Side-chain changes in a minibinder against an Apea-like HEPN domain

The surface covered by the binder is a mostly helical, largely nonpolar face of the Apea-like HEPN domain-containing protein from Microbacteriaceae. It brings together the target's N-terminal segment and a stretch of helices and loops near its C-terminus. The 64-residue minibinder lies across it with its first and third helices. All structures and binding outcomes described here are computed, not measured.

Target sequence: MSINLRPLPQIVAGIIAKPGYSEADFLFVATVLDRLGEEWVNVPKILTKEKFLEVRRAIAAVDVPDDFQITNVSTFAARTEAIADLLPAKVWDKLGLDKASWTTSLKRYRNLVAHSDAQKAAHREFMTGNGLPALRDATIVVVTLLMAQHMGVTDDALVFAAERQRYSWIQKYTNGTLTFTTKGLGAES

Starting binder sequence: MREERKEFILRIAPDIAEKFKSKFDEHTLETIKESIQKLDFDDDEDDIDILMKVYRVFFKVAKQ

Here is the predicted structure of the unmutated complex.
Amino acid sequence: MSINLRPLPQIVAGIIAKPGYSEADFLFVATVLDRLGEEWVNVPKILTKEKFLEVRRAIAAVDVPDDFQITNVSTFAARTEAIADLLPAKVWDKLGLDKASWTTSLKRYRNLVAHSDAQKAAHREFMTGNGLPALRDATIVVVTLLMAQHMGVTDDALVFAAERQRYSWIQKYTNGTLTFTTKGLGAES
Amino acid sequence: MREERKEFILRIAPDIAEKFKSKFDEHTLETIKESIQKLDFDDDEDDIDILMKVYRVFFKVAKQ
Repeated sequence: MSINLRPLPQIVAGIIAKPGYSEADFLFVATVLDRLGEEWVNVPKILTKEKFLEVRRAIAAVDVPDDFQITNVSTFAARTEAIADLLPAKVWDKLGLDKASWTTSLKRYRNLVAHSDAQKAAHREFMTGNGLPALRDATIVVVTLLMAQHMGVTDDALVFAAERQRYSWIQKYTNGTLTFTTKGLGAES
Repeated sequence: MREERKEFILRIAPDIAEKFKSKFDEHTLETIKESIQKLDFDDDEDDIDILMKVYRVFFKVAKQ
């Protein structure tokens, strides 16, 4: 197994050492997660090889400029879902974080931050609702646990860490607001 | 709480060293394990914060 972790731990550690709410920090941690997905999981590309060749032949027939290129890759959403599945379900349960809501929110708000001028109203609404800082911090926790798992920390130890983090970490930033939908708020009562 | 977190560090350090046994020489593996086990932390740090300190120490030593 090749150790291919540069510079990912330094990026995450730098974000933790400089606490604050920024779009750049969110984009950096989302980029770390995306690179982990590329390195640690095997996710199907959008097109089969056969269909991709068919598309390339059709494009070649249209006489496009030489510098026009298409690539067949997996999506960020698919890589994110696949890497989230590496963590045991009990870890997600102990975090109090709905995996599906987290992956959906991560995709949505990574796209919003990347195209911020086109989505300013939605971006501001997310920021004023503490959504982006909560999503950033949840993503840092998930990345940290994934890195620990990759380094050989057992699933039982990950569950133990996740269980203890929920109380100190959630209370520090927002009481019970790590879910990124209203789903689950009524379950606390 | 602090004692449980000390026990957490002591539990994970050998597992990390064993995972990378084929990648580093014995001296480096011992340095990694010892450096992780010597980590200190504030009372308000949790196990996630500790895992990030473990990462920093691991990559500092492994980079050498």

Each round alters the current lead, which is initially the starting binder, and is judged against it.

Round 1 combines M52N and Y55D, which are predicted to impair binding severely. In the lead's third helix, M52 rests on target V12, A13, I16 and T144, while Y55 lies against target P9, M147 and M151. The variant has no reliable docked position. Short polar side chains probably cover this nonpolar patch poorly, although the cost cannot be divided between the two changes.

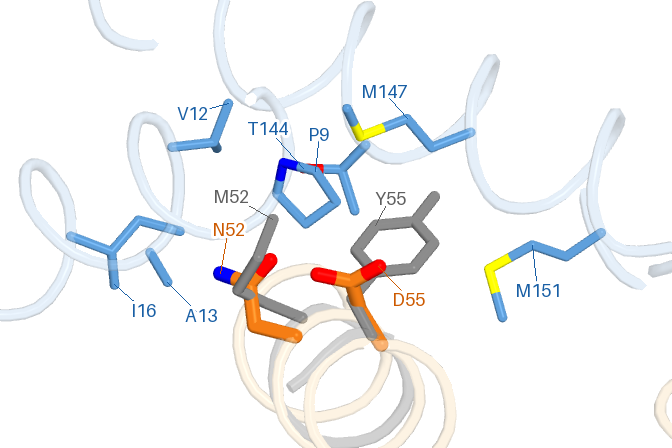
Y55D and M52N laid onto the earlier pose, with old side chains in gray, new ones in orange and target residues, including P9, V12, A13, M147 and M151, in blue. These views use one predicted model apiece and draw its polar contacts as dashes; the discussion ignores those that don't recur across predictions.

In round 2, carrying D15L, F20W and D47N, the modelled complex appears more stable than the current lead. On the first helix, D15 only grazes target G152 and T154, whereas L15 packs against T154. F20 contacts target I3 and M151; W20 contacts H150 and M151 and hydrogen-bonds to the M151 backbone, which phenylalanine cannot do. On the third helix, N47 keeps the contact with target A161 but gives up R164. The added packing and hydrogen bond plausibly help, but no single change is isolated. All three are carried forward.

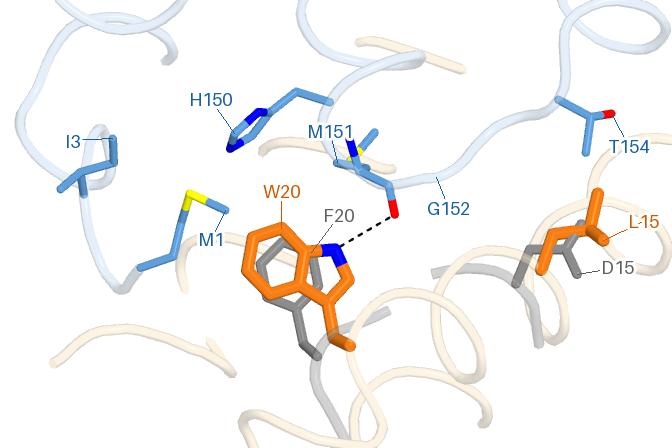
F20W and D15L, shown with target I3, H150, M151, G152 and T154.

The round 3 variant, with L15I, I16M and K19R, looks like a far worse binder in the prediction. These first-helix positions line one target segment: binder L15 meets T154, I16 meets M151 and V153, and K19 meets M151 and G152 while hydrogen-bonding to the H150 backbone. No dependable pose remains. Each change preserves chemical character, so shape may matter here, but the responsible position is unknown. The lead stands.

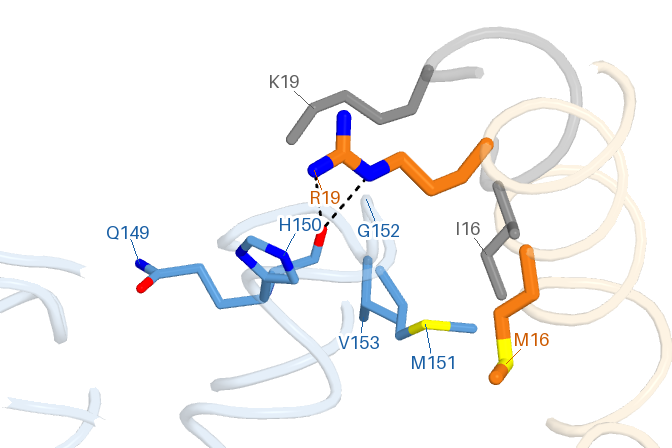
K19R and I16M beside the target segment from Q149 to V153.

In round 4, the binder with R56I and K63N is expected to bind more avidly than the current lead. Both sit on the third helix. R56 contacts only target A13, whereas I56 also reaches P9 and Q10, suggesting that a compact nonpolar side chain suits this helix surface. K63 has no consistent contact, and N63 just brushes target M1 and I3. Binder F8 loses its packing on target A161, and K19 and W20 lose theirs on M151. I56 is the likelier contributor, though it is not tested alone. Both changes are kept.

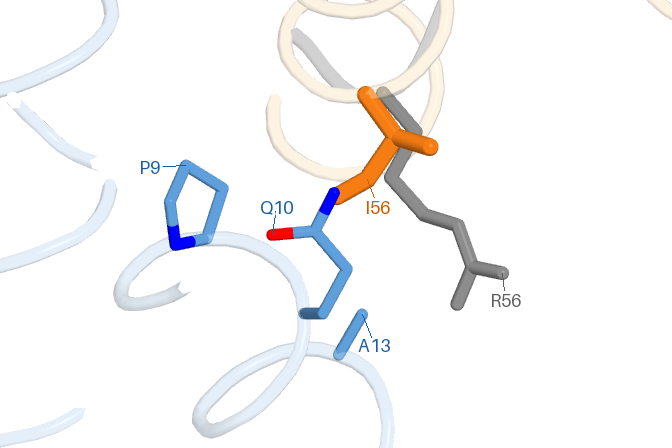
R56I with target P9, Q10 and A13.

Round 5 introduces K23R, Y55F and F58S, and the prediction is a much worse binder. K23, on the first helix, has no lasting target contact. On the third, Y55 covers target L5, P9, M147 and M151, and F58 covers I3 and M151. The variant cannot be placed with confidence. Serine removes an aromatic ring from a nonpolar contact, a plausible cause, but the loss of the tyrosine hydroxyl may also count. None of these changes is retained.

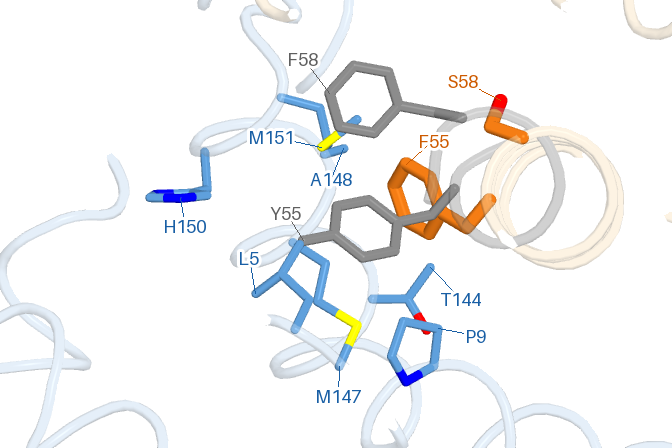
Y55F and F58S among target L5, P9, M147, H150 and M151.

If L51H is made, as in round 6, the binder is predicted to bind far worse. L51, on the third helix, packs against target A148, and with histidine there the model finds no convincing complex. This single change shows how much can depend on a modest-looking contact. The site probably accommodates an aliphatic side chain much better than a rigid, polar ring, and leucine stays.

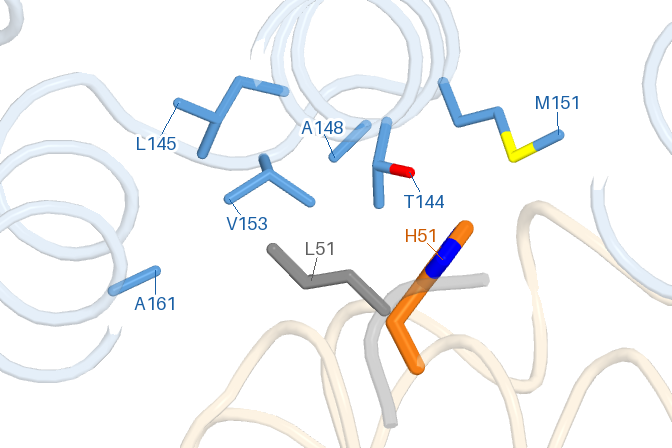
L51H with target T144, L145, A148, M151, V153 and A161.

Round 7 tests I12M, which leaves predicted binding about where it was. Both side chains pack on target V153 from the first helix. Elsewhere, binder K19 gains a hydrogen bond to the target's Q149 backbone, and N47 and L51 pick up target F160 and A161, respectively. Binder R11 and L15 lose target A157 and T154. These shifts seem to cancel, and the lead keeps isoleucine.

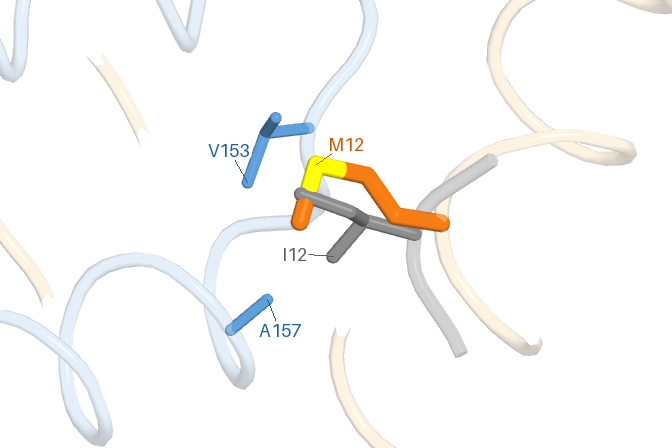
I12M with target V153 and A157.

With I48V, Y55E and A62S in round 8, the computed complex appears far less stable. All lie on the third helix. I48 nestles among target V141, T144, L145, A161 and Q165, Y55 covers the patch around target P9 and M147, and A62 only skims target M1 and I3. The variant has no trustworthy pose. Valine may underfill its site, and glutamate would put a charge against nonpolar residues, as aspartate does in round 1. Their effects are not separated, and the lead is unchanged.

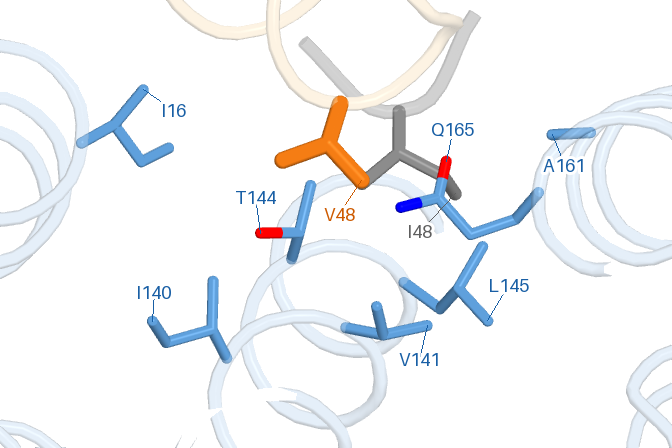
I48V with target V141, T144, L145, A161 and Q165.

The round 9 variant, E4R with L51K, looks like a much weaker binder in the model. E4, near the start of the first helix, packs on target F160 and R164 and forms a salt bridge with the latter. Arginine would set like charges together, while lysine would bring a charge to the contact between binder L51 and target A148. No reliable pose emerges. Either change could be responsible, though round 6 already shows position 51 to be sensitive. Both are dropped.

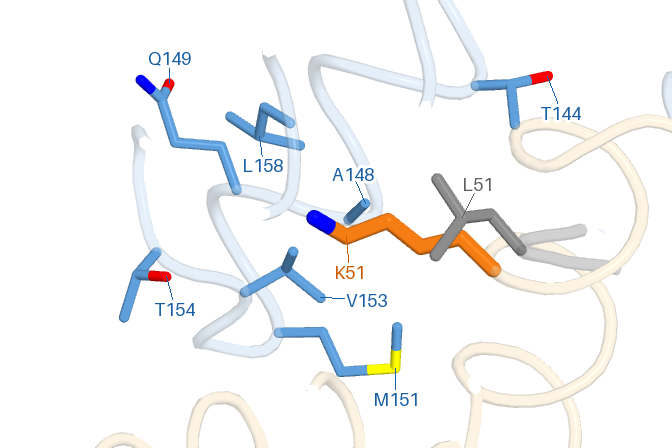
L51K laid onto the earlier pose, near target T144, A148, Q149, M151 and V153.

In round 10, the binder with E4Q is expected to bind about as avidly as the current lead. The salt bridge and the packing on target F160 disappear, leaving Q4 in marginal contact with target R164. That ion pair evidently contributes little, perhaps because water competes for it. Its loss alone is therefore unlikely to explain round 9. The lead retains E4.

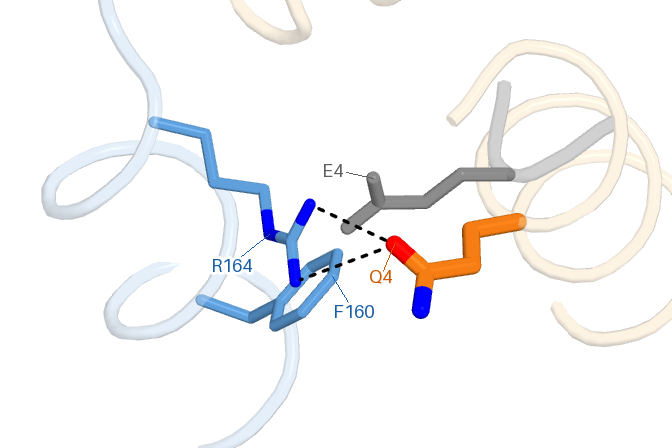
E4Q with target F160 and R164.

Round 11 pairs D49T with L51S, giving what is predicted to be a far worse binder. On the third helix, D49 hardly reaches target I16, while L51 rests on target A148. Again the binder cannot be docked with confidence. D49T is not excluded as a cause, but histidine, lysine and serine at position 51 all accompany large losses, which points to a need for nonpolar bulk. The lead stays.

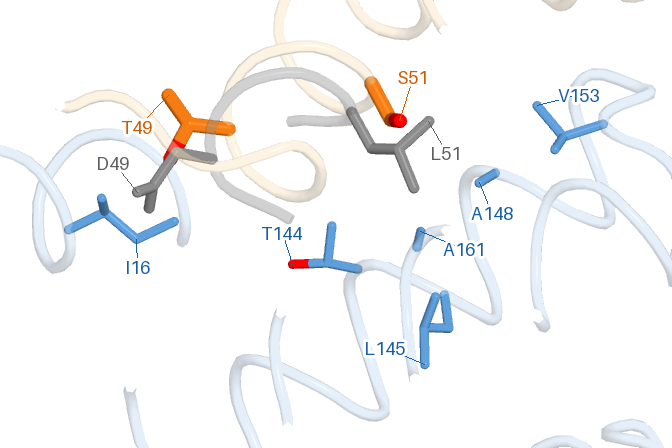
L51S and D49T laid onto the earlier pose, with target I16, T144, L145 and A148.

If I12M and F58I are made together in round 12, computed binding is much worse. M12 still packs on target V153, but I58 keeps only M151, losing the contact that F58 makes with target I3. Binder R11 and L15 lose their contacts, as in round 7, M52 trades target I16 for P9, and W20 regains packing on M151. Because I12M alone is neutral, F58I is implicated, by itself or in combination. The ring's reach across to the target's N-terminal segment probably matters, and F58 remains.

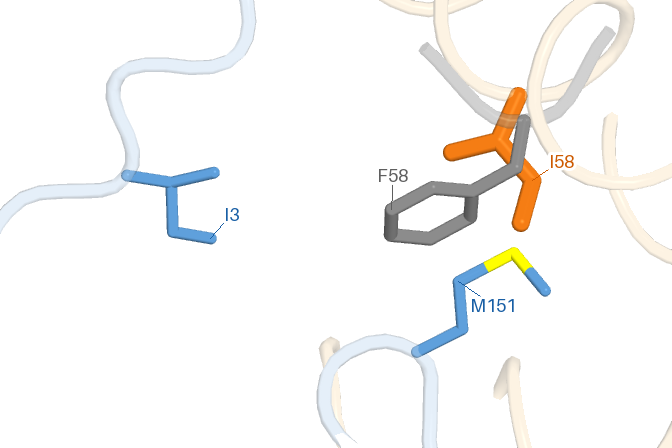
F58I with target I3 and M151.

Round 13 makes I16V in the binder's first helix, and this is predicted to improve binding. The isoleucine contacts target M151 and V153, while valine contacts only M151. However, binder K19 and W20 both recover their packing on M151, and Y55 gains a hydrogen bond to target H150. The smaller side chain may let its neighbours settle closer to the target, so that giving up a local contact yields a better fit overall. V16 is carried forward.

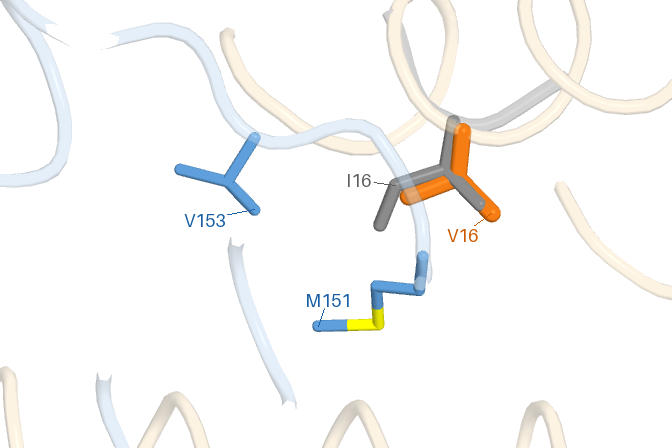
I16V with target M151 and V153.

Carrying R11N and I48H in round 14, the predicted complex appears far less stable than the current lead. N11, on the first helix, no longer holds the contact that R11 makes with target A157. H48 keeps target V141 and T144 but loses L145, A161 and Q165, and binder K19 and W20 slip off M151. The R11 contact also vanishes in round 7 without net cost, so a poor fit of histidine in the mostly nonpolar site is the likelier explanation. Neither change is adopted.

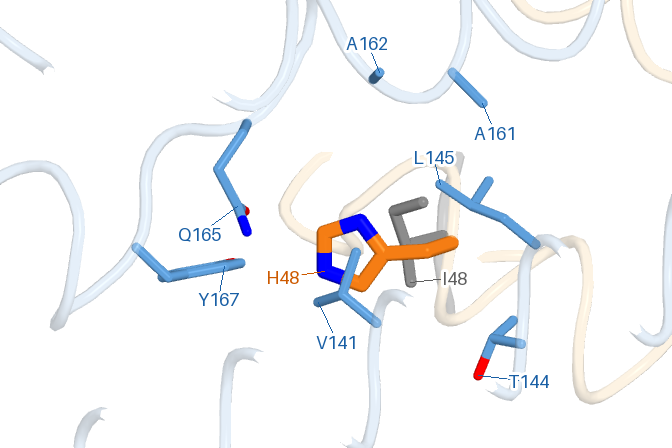
I48H with target V141, T144, L145, A161 and Q165.

In round 15, the I56E variant looks like a worse binder by computation. Glutamate keeps target A13 but loses P9 and Q10, and the hydrogen bond from binder Y55 to target H150 disappears. Arginine at this position likewise reaches only A13, so this surface seems to prefer a nonpolar side chain to a charge of either sign. I56 stays.

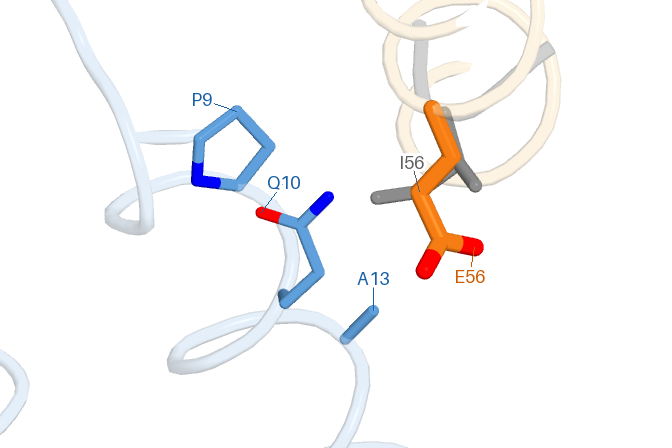
I56E with target P9, Q10 and A13.

In round 16, the binder with F59L is expected to bind about as well as the current lead. F59, late in the third helix, covers target I3, L5, R6 and P9, and leucine retains I3 and P9. Binder M52 gains target P9, while I56 loses Q10 and A13. The contacts do not fully explain why these losses cost nothing, though continued nonpolar cover of P9 may suffice. The lead keeps F59.

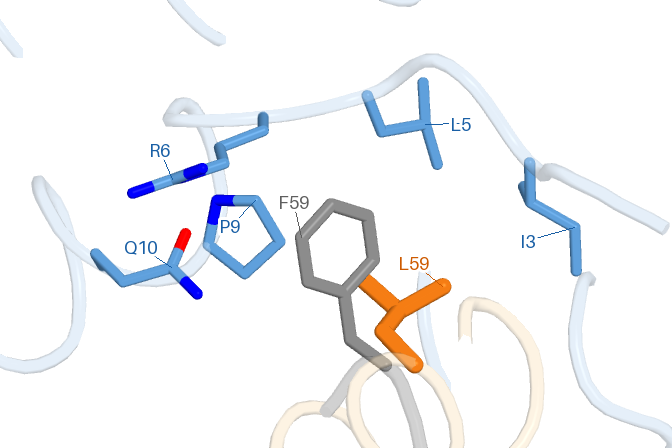
F59L with target I3, L5, R6, P9 and Q10.

The best design overall is the round 13 variant, which carries D15L, I16V, F20W, D47N, R56I and K63N. Its interface is modelled with confidence, and it is predicted to bind far better than the starting binder.

Final binder sequence: MREERKEFILRIAPLVAEKWKSKFDEHTLETIKESIQKLDFDDDEDNIDILMKVYIVFFKVANQ

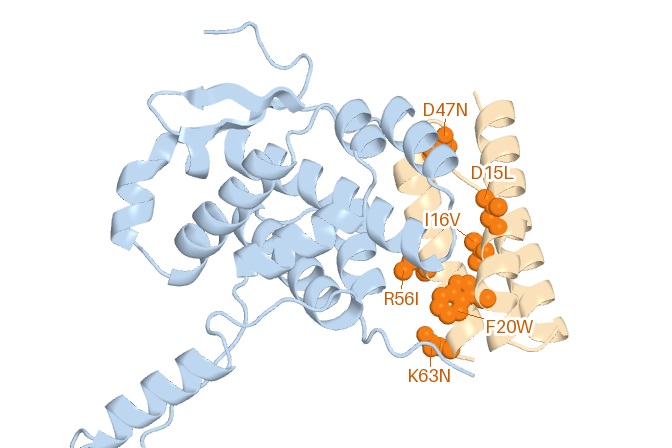
The whole final complex, with the target in pale blue, the binder in pale orange and the side chains that differ from the start as orange spheres.

For this target, the predictions favor a continuous nonpolar face on the binder's third helix. This means aliphatic side chains at I48, among target V141, T144 and L145, at L51 against A148, and at I56 over P9 and A13. It also means an aromatic F58 spanning target I3 and M151. M52 and Y55 cover the patch around target V12, P9 and M147 and are best retained, although neither is changed in isolation. On the first helix, the predictions favor a small V16 beside target M151 and, as part of a combined change, L15 on T154 and W20 hydrogen-bonded to the M151 backbone.

Binder positions 12 and 59 tolerate the nonpolar alternatives tried, and the salt bridge from E4 appears dispensable. The predictions argue against polar or charged replacements at positions 48, 51, 52, 55 and 56, and against removing the ring at 58, with the most direct evidence at 51 and 56.